Biochemist: A loop arginine, approached by both acidic and basic binder side chains, stands out at the site on our target, a MOSC domain-containing protein from unclassified Acidobacteriota.

The target sequence is: MNGTVRALFVKLEKGAKSVARHSVQAGLQGFDGDHHTGNSRRRQILLISGSVLDELHLQPGNVYENVVVDGLDVMSLHEGQQLRLGSALVAITTPCEPCIQMERLRIGLQEALRDRRGMFVTVLEPGIVRVGDSVCKESAVENLLKR

The starting minibinder, of 91 residues, is: MEILEIRPVEVNGRKGLFIRTNLRDALVIGDYSLALEKDGTVKIFENDDMVKVGTGVYDYEKREIYLVSPEDIEEDEALELLDMFAKVLNQ

Predicted complex (target, then binder):
Amino acid sequence: MNGTVRALFVKLEKGAKSVARHSVQAGLQGFDGDHHTGNSRRRQILLISGSVLDELHLQPGNVYENVVVDGLDVMSLHEGQQLRLGSALVAITTPCEPCIQMERLRIGLQEALRDRRGMFVTVLEPGIVRVGDSVCKESAVENLLKR
Amino acid sequence: MEILEIRPVEVNGRKGLFIRTNLRDALVIGDYSLALEKDGTVKIFENDDMVKVGTGVYDYEKREIYLVSPEDIEEDEALELLDMFAKVLNQ
Repeated sequence: MNGTVRALFVKLEKGAKSVARHSVQAGLQGFDGDHHTGNSRRRQILLISGSVLDELHLQPGNVYENVVVDGLDVMSLHEGQQLRLGSALVAITTPCEPCIQMERLRIGLQEALRDRRGMFVTVLEPGIVRVGDSVCKESAVENLLKR
Repeated sequence: MEILEIRPVEVNGRKGLFIRTNLRDALVIGDYSLALEKDGTVKIFENDDMVKVGTGVYDYEKREIYLVSPEDIEEDEALELLDMFAKVLNQ
């Protein structure tokens, strides 16, 4: 099953609102121009399923996600699952846990987002991601064997 | 979720907000929020991205919080935050 990129966001500096992009370069450190917490490669890019935003009546960008994906349940993906995100290759690392600060957006939102706030990925192969690009699962074993 | 207590606090000269619910206790202080879960796990979140950056554990007998992993936060800063949270929890 293939997903599609609905929206892309970067945060240009600490404390800034996320800004929408039509396309973004994914490098080995994450999205170009994106300011994100920590130096860990485990939290480079945050993906969320667009259905979660729709169900909770949230607008794209509201929960500081980098990629909104339609047609794919990102929370169903396991650590290590590789995705072709546009021309970039990424791998699922860890779920993004909601914090109490979600309550500033809406009372009850922290619990509504429990186990639904998206999945982080790390970039394995740089590439360009555009709105409308495919998001496709790829086999980590098959990709390793092709190298 | 049911809010049982919400109050401003000051600990180690820093102002914050303590929130107690039926699900967890939390302290919002500076650039961070901390949460004590029912199982004794303590989570440290960075407020700008709202992402977890560290993990601790609350020792109910000693009433102290030990650092388990600093993940994406400096160790000294994590220890200071956990100490402040323990002080607030024990008030």

Structural biologist: That arginine is target R43. Every verdict on binding here is computed from predicted structures, and neither is measured. Edits are always in the binder, and each design is compared with the reference, the best so far.

Biochemist: Take K to F at position 52 and D to G at position 72. K52 forms a salt bridge with target E97 and a backbone hydrogen bond to R43; D72 pairs with target R43 and hydrogen-bonds to S40. Would these edits be worth keeping?

Structural biologist: No, predicted binding declines sharply, and the binder has no reliable placement. Removing both charges probably costs their salt bridges.

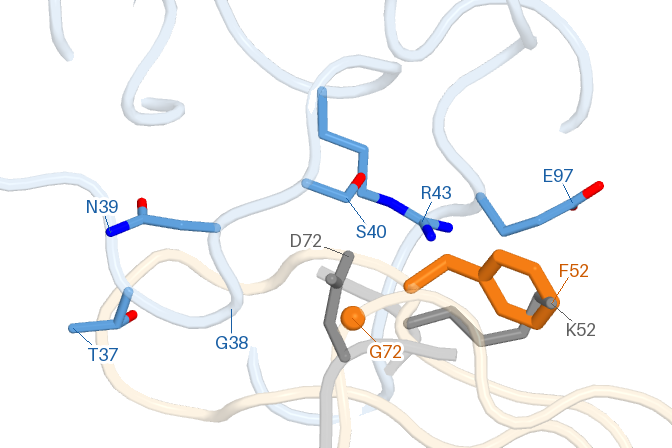
Close-up of K to F at position 52 and D to G at position 72 near target S40, R43 and E97, with old side chains gray, new ones orange and target residues blue. Each close-up shows one of several predicted models, with close polar atoms joined by dashes; the text counts only contacts that most of the models share.

Biochemist: Consider F to Y at position 45 and E to Y at position 71. F45 rests against target E97, P98 and C99, while E71 pairs with target R43. Stronger or weaker?

Structural biologist: Much weaker in the prediction, with no dependable pose. The added hydroxyl at 45 may fit poorly, and tyrosine at 71 cannot supply a negative charge.

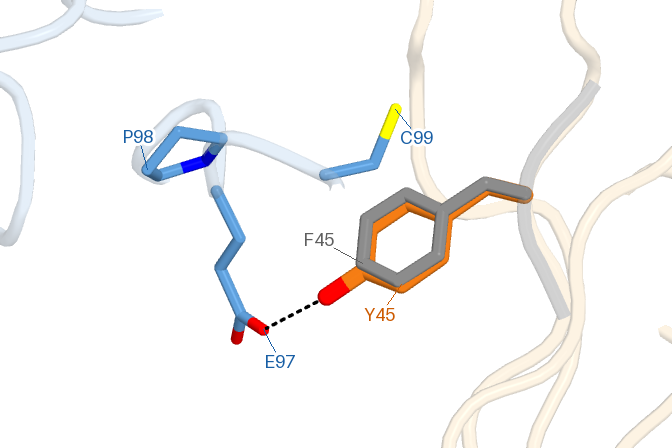
F to Y at position 45, beside target E97, P98 and C99.

Biochemist: Now D to E at position 31 and E to Q at position 71, where the old residues pair with target K14 and R43, respectively. Can I order this without losing binding?

Structural biologist: No, predicted binding drops. E31 keeps its salt bridge, but Q71 only hydrogen-bonds to target R43, and binder D49 loses its bond to the target T37 backbone. Neutralizing position 71 is a plausible cause, though it isn't isolated.

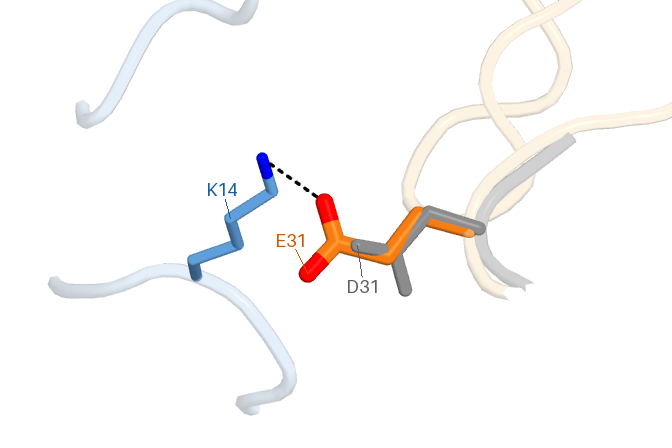
D to E at position 31, beside target K14.

Biochemist: What about V to S at position 28 with D to A at position 72? V28 only grazes target I100 and Q101; D72 holds target S40 and R43. Can this out-bind the reference?

Structural biologist: No, it is predicted to fall far short, and its placement is uncertain. Alanine cannot replace the carboxylate's bonds, and serine may support the binder's strand less well than valine.

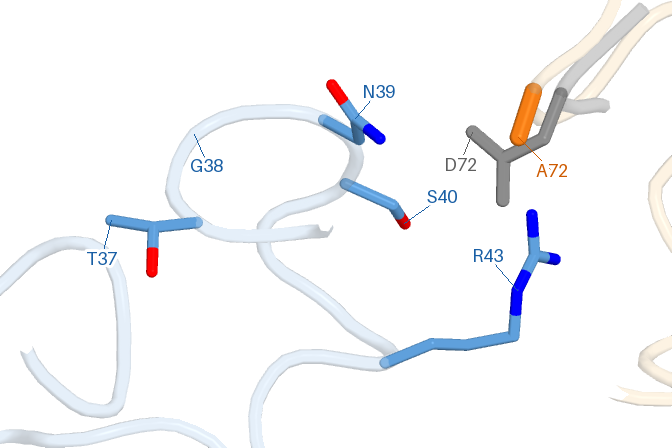
D to A at position 72, near target S40 and R43.

Biochemist: Suppose we adopt D to N at position 31 and E to R at position 46. D31 pairs with target K14, and E46 hydrogen-bonds to target T37. Worth keeping?

Structural biologist: No, modelled binding declines steeply, leaving no trustworthy contacts to read. Both edits make the binder more positive, which probably suits the region around target K14 poorly.

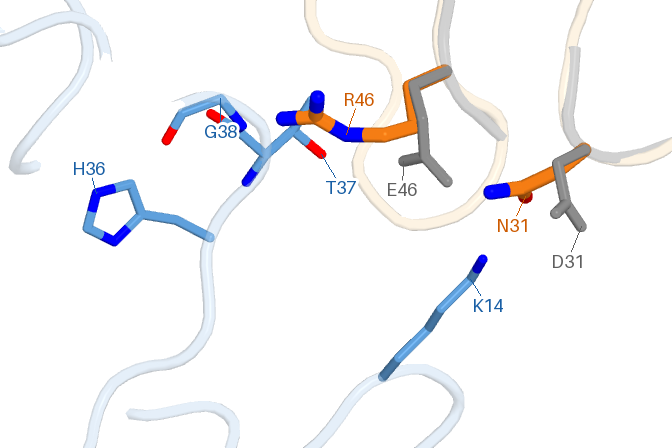
D to N at position 31 and E to R at position 46, laid onto the reference pose near target K14 and T37.

Biochemist: Next come D to Y at position 48 and K to E at position 52. D48 pairs with target K11, touches K14 and bonds to the G15 backbone; K52 pairs with target E97. Is binding stronger or weaker?

Structural biologist: Far weaker, as computed, without a settled pose. Tyrosine gives up a charge suited to that lysine-bearing loop, and E52 may repel target E97.

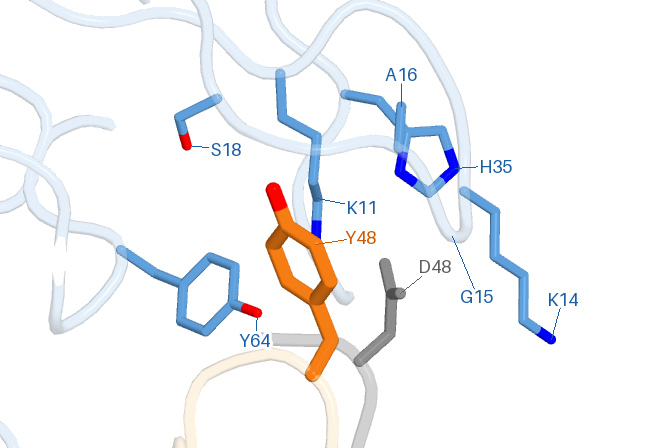
D to Y at position 48, laid onto the reference pose near target K11, K14 and G15.

Biochemist: Take R to H at position 24 and D to S at position 72. R24 pairs with target E111, close to the like-charged R114; D72 engages target S40 and R43. Is that safe to order?

Structural biologist: No, expect a large drop in binding. The complex is poorly defined, perhaps because neither serine nor a mostly neutral histidine sustains the old salt bridges.

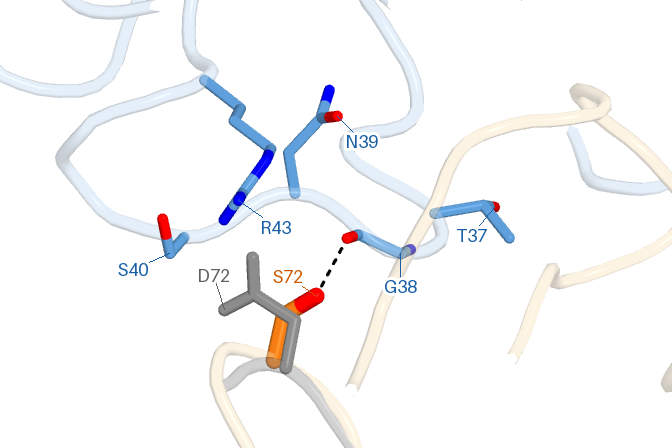
D to S at position 72, near target S40 and R43.

Biochemist: Can E to R at position 46 with K to A at position 52 beat the reference? E46 contacts target T37, and K52 contacts target E97 and R43.

Structural biologist: No, it falls well short in the prediction, with no convincing arrangement. Alanine removes a like charge near target R43, but the lost pairing with E97, or the charge reversal at binder position 46, may outweigh that.

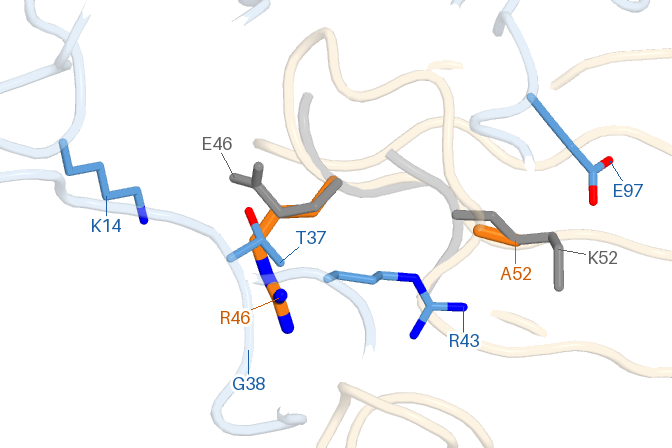
E to R at position 46 and K to A at position 52, laid onto the reference pose near target T37, R43 and E97.

Biochemist: Then there is A to L at position 26 with D to T at position 72. A26 lies against target I100; D72 bonds to target S40 and R43. Would you keep those?

Structural biologist: No, computed binding declines greatly, and the pose is unreliable. Threonine lacks the charge for target R43, and leucine might crowd I100; either could be responsible.

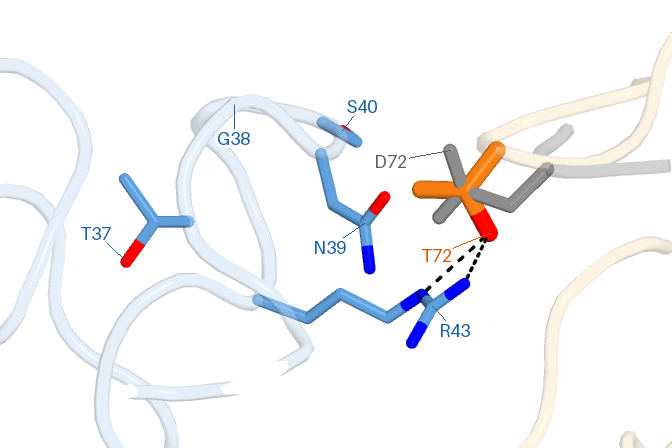
D to T at position 72, near target S40 and R43.

Biochemist: Pick the word for R to K at position 24 with D to L at position 48, where the old residues pair with target E111 and K11, respectively. Stronger or weaker?

Structural biologist: Weaker, by a wide predicted margin, with no clear docking position. Lysine preserves its charge, so I suspect the nonpolar leucine facing the target's lysines.

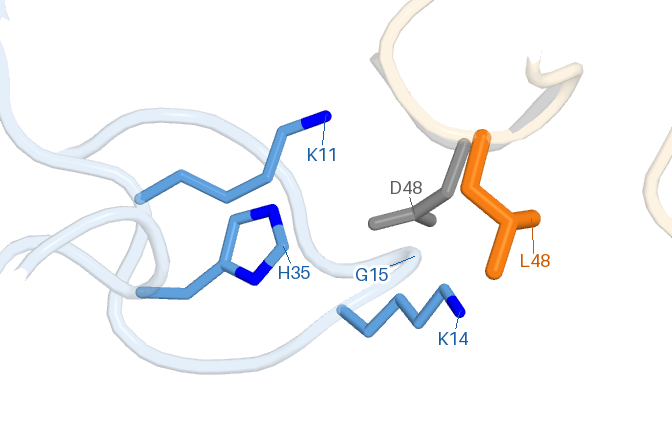
D to L at position 48, near target K11, K14 and G15.

Biochemist: Could I order D to Y at position 48 with K to W at position 52 without worry? The old side chains form salt bridges with target K11 and E97, respectively.

Structural biologist: No, binding is expected to drop heavily. No credible pose emerges, plausibly because bulky aromatic rings replace complementary charges.

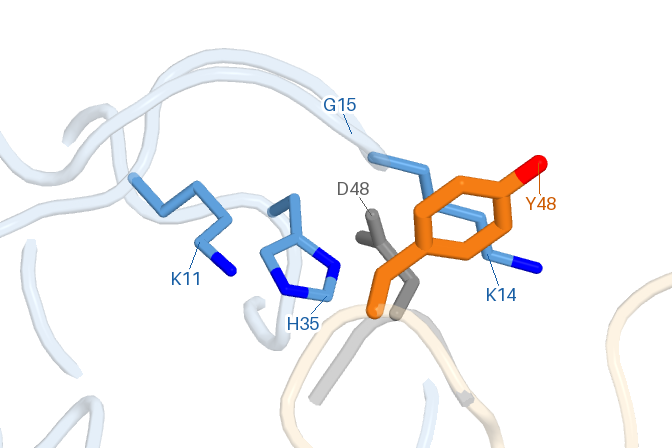
D to Y at position 48, near target K11, K14, G15 and H35.

Biochemist: Consider D to N at position 25 and A to V at position 26, neighbours on a strand. D25 has no consistent target partner, and A26 touches target I100. Can this out-bind the reference?

Structural biologist: Yes, it is predicted to, and it becomes the reference. V26 sits against target I100, while N25 still has no steady partner. Binder S33 gains a hydrogen bond to target Q101, though binder D49 and M50 lose contact with target R117 and C99, respectively. Valine favors strands and offers more nonpolar surface, which may help, but N25 could contribute too.

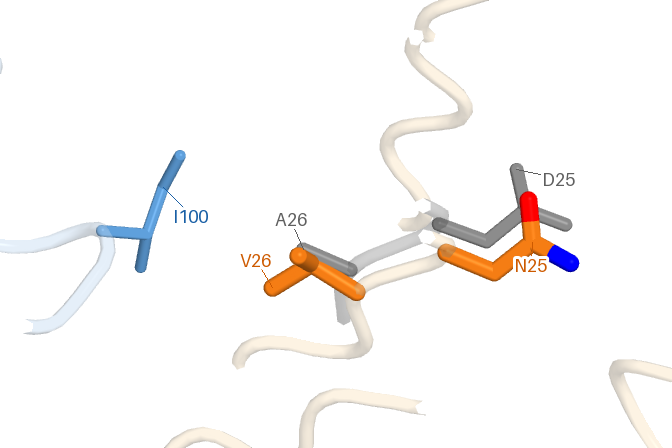
D to N at position 25 and A to V at position 26, with target I100.

Biochemist: With N25 and V26 carried forward, add F to Y at position 45 and D to Y at position 48. F45 covers target E97 through C99; D48 engages target K11, K14 and G15. Worth adopting?

Structural biologist: No, predicted binding declines severely, and the binder cannot be placed with confidence. The extra hydroxyl, the lost carboxylate or both may be responsible.

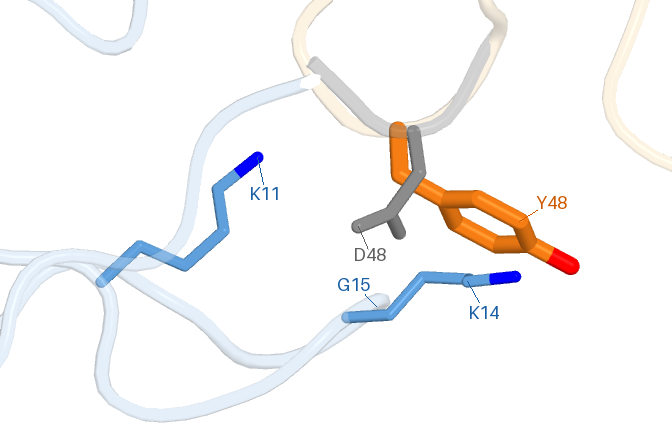
D to Y at position 48, beside target K11, K14 and G15.

Biochemist: How about L to F at position 23 with D to S at position 72? L23 leans on target E111, and D72 contacts target G38, S40 and R43. Stronger or weaker?

Structural biologist: Much weaker as modelled, with the pose in doubt. Every replacement of D72 so far removes its charge and fares badly, suggesting that charge matters, although another edit always accompanies it.

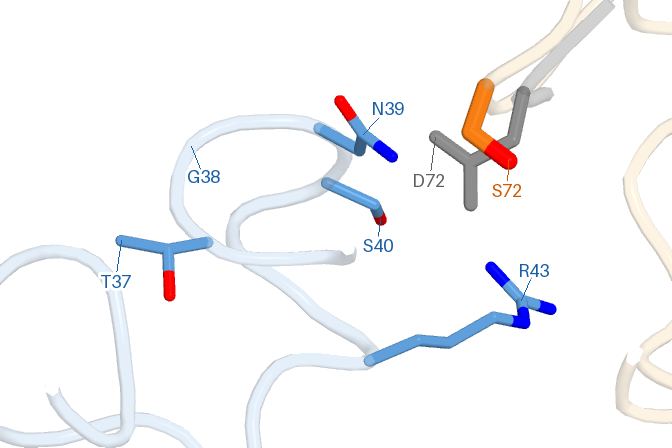
D to S at position 72, near target G38, S40 and R43.

Biochemist: Take K to Y at position 43 and M to D at position 50. Binder K43 pairs with target E97; M50 nestles among target Y64, Q101 and M102, its backbone bonding to R117. Can I order this without sacrificing binding?

Structural biologist: No, a large loss is predicted, with no well-defined complex. Aspartate would probably pay to shed water in methionine's partly nonpolar niche, and tyrosine forfeits a salt bridge.

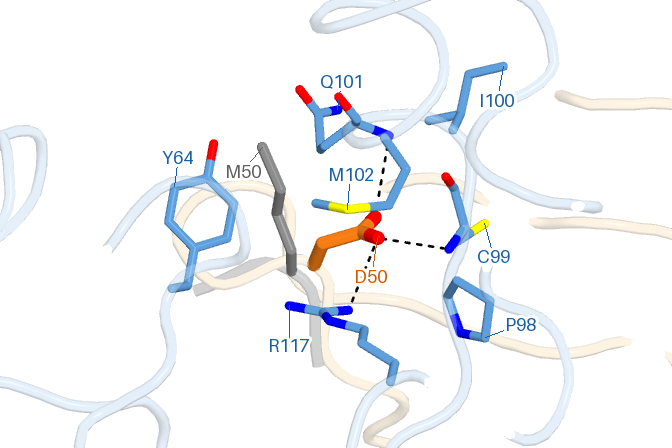
M to D at position 50, among target Y64, Q101, M102 and R117.

Biochemist: Can N to E at position 25 with V to A at position 26 outdo the reference? N25 has no regular contact, and V26 meets target I100.

Structural biologist: No, its computed binding falls short. E25 finds no steady partner, A26 merely brushes target I100, and binder S33 and N47 lose their hydrogen bonds to target Q101. Binder D49 and M50 regain target R117 and C99. This fits a benefit from valine, but position 25 changes again too.

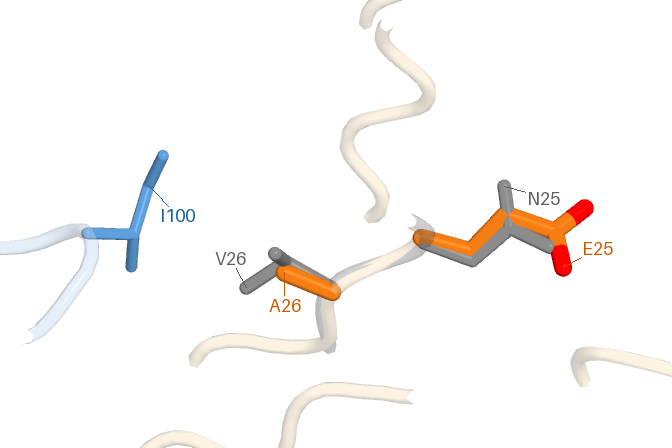
N to E at position 25 and V to A at position 26, with target I100.

Biochemist: Suppose we adopt R to L at position 24 and F to A at position 45. R24 pairs with target E111, and F45 lies across target E97, P98 and C99. Are they worth keeping?

Structural biologist: No, modelled binding declines sharply. L24 loses the salt bridge and only skims target I100, A45 reaches just target C99, and binder L23 leaves target E111. Losing both the ring's coverage and the charge pair likely loosens the interface.

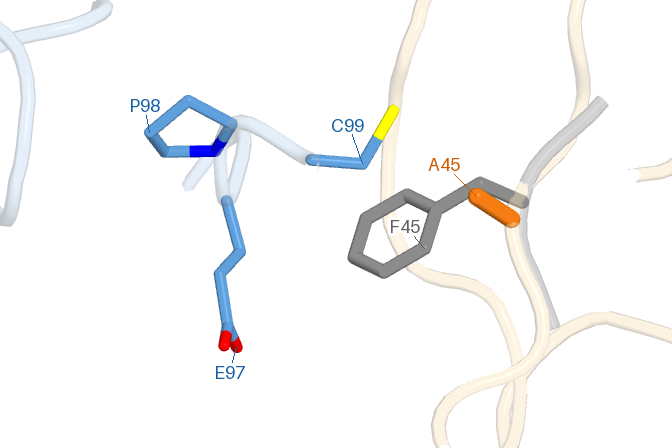
F to A at position 45, beside target E97, P98 and C99.

Biochemist: Now R to K at position 20 and A to E at position 35. Both old residues sit on strands, without steady target contacts. Stronger or weaker?

Structural biologist: Much stronger in the prediction, so this becomes the reference. K20 still has no consistent partner, but E35 touches target C99 and hydrogen-bonds to Q110 and the I100 backbone. Binder M50 regains target C99, while binder E46 lets go of target T37. Glutamate probably reaches hydrogen-bond donors that alanine cannot use, although the edits are never separated.

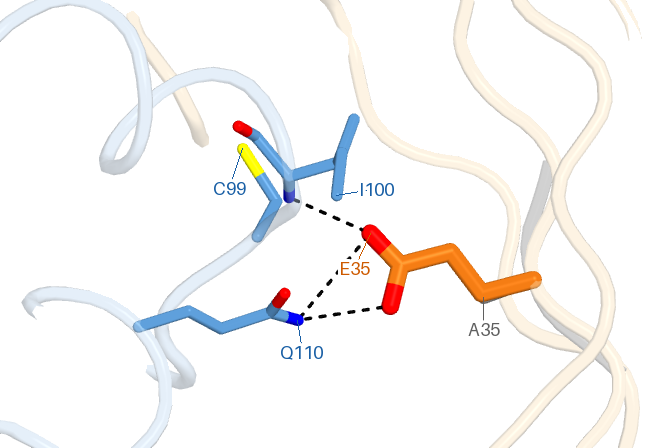
A to E at position 35, beside target C99, I100 and Q110.

Biochemist: Which design is best overall?

Structural biologist: That one, carrying K20, N25, V26 and E35. It has a confidently modelled interface and is predicted to bind far better than the start.

Its sequence is: MEILEIRPVEVNGRKGLFIKTNLRNVLVIGDYSLELEKDGTVKIFENDDMVKVGTGVYDYEKREIYLVSPEDIEEDEALELLDMFAKVLNQ

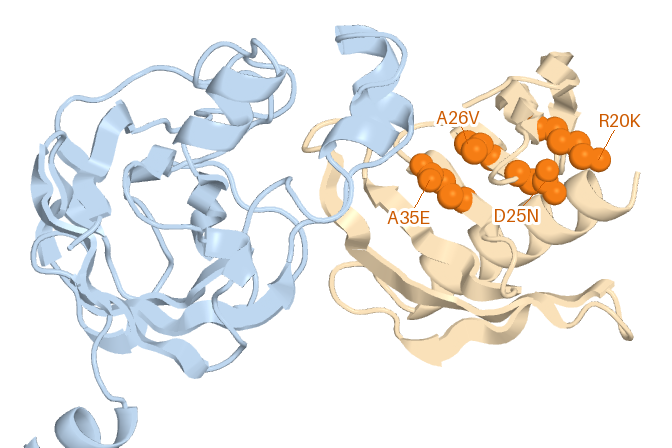
The whole final complex, with the target pale blue, the binder pale orange and side chains that differ from the start as orange spheres.

Biochemist: So what does this target want from a binder?

Structural biologist: The predictions favor complementary charges around a nonpolar centre. Acidic binder residues at 31, 48 and 49 meet target K14 and K11, and those at 71 and 72 meet target R43. Basic binder residues at 43 and 52 meet target E97, and R24 meets target E111.

For packing, they favor phenylalanine at 45 over target P98, methionine at 50 beside target Y64 and M102, and valine at 26 against target I100. Glutamate at 35 and serine at 33 add hydrogen bonds around the target helix bearing I100 and Q101.

Because the edits come in pairs, single-position lessons remain inferences. Still, the predictions favor avoiding neutral replacements at 48, 71 and 72, loss of the lysine at 52, an acid at 50, and tyrosine or alanine at 45.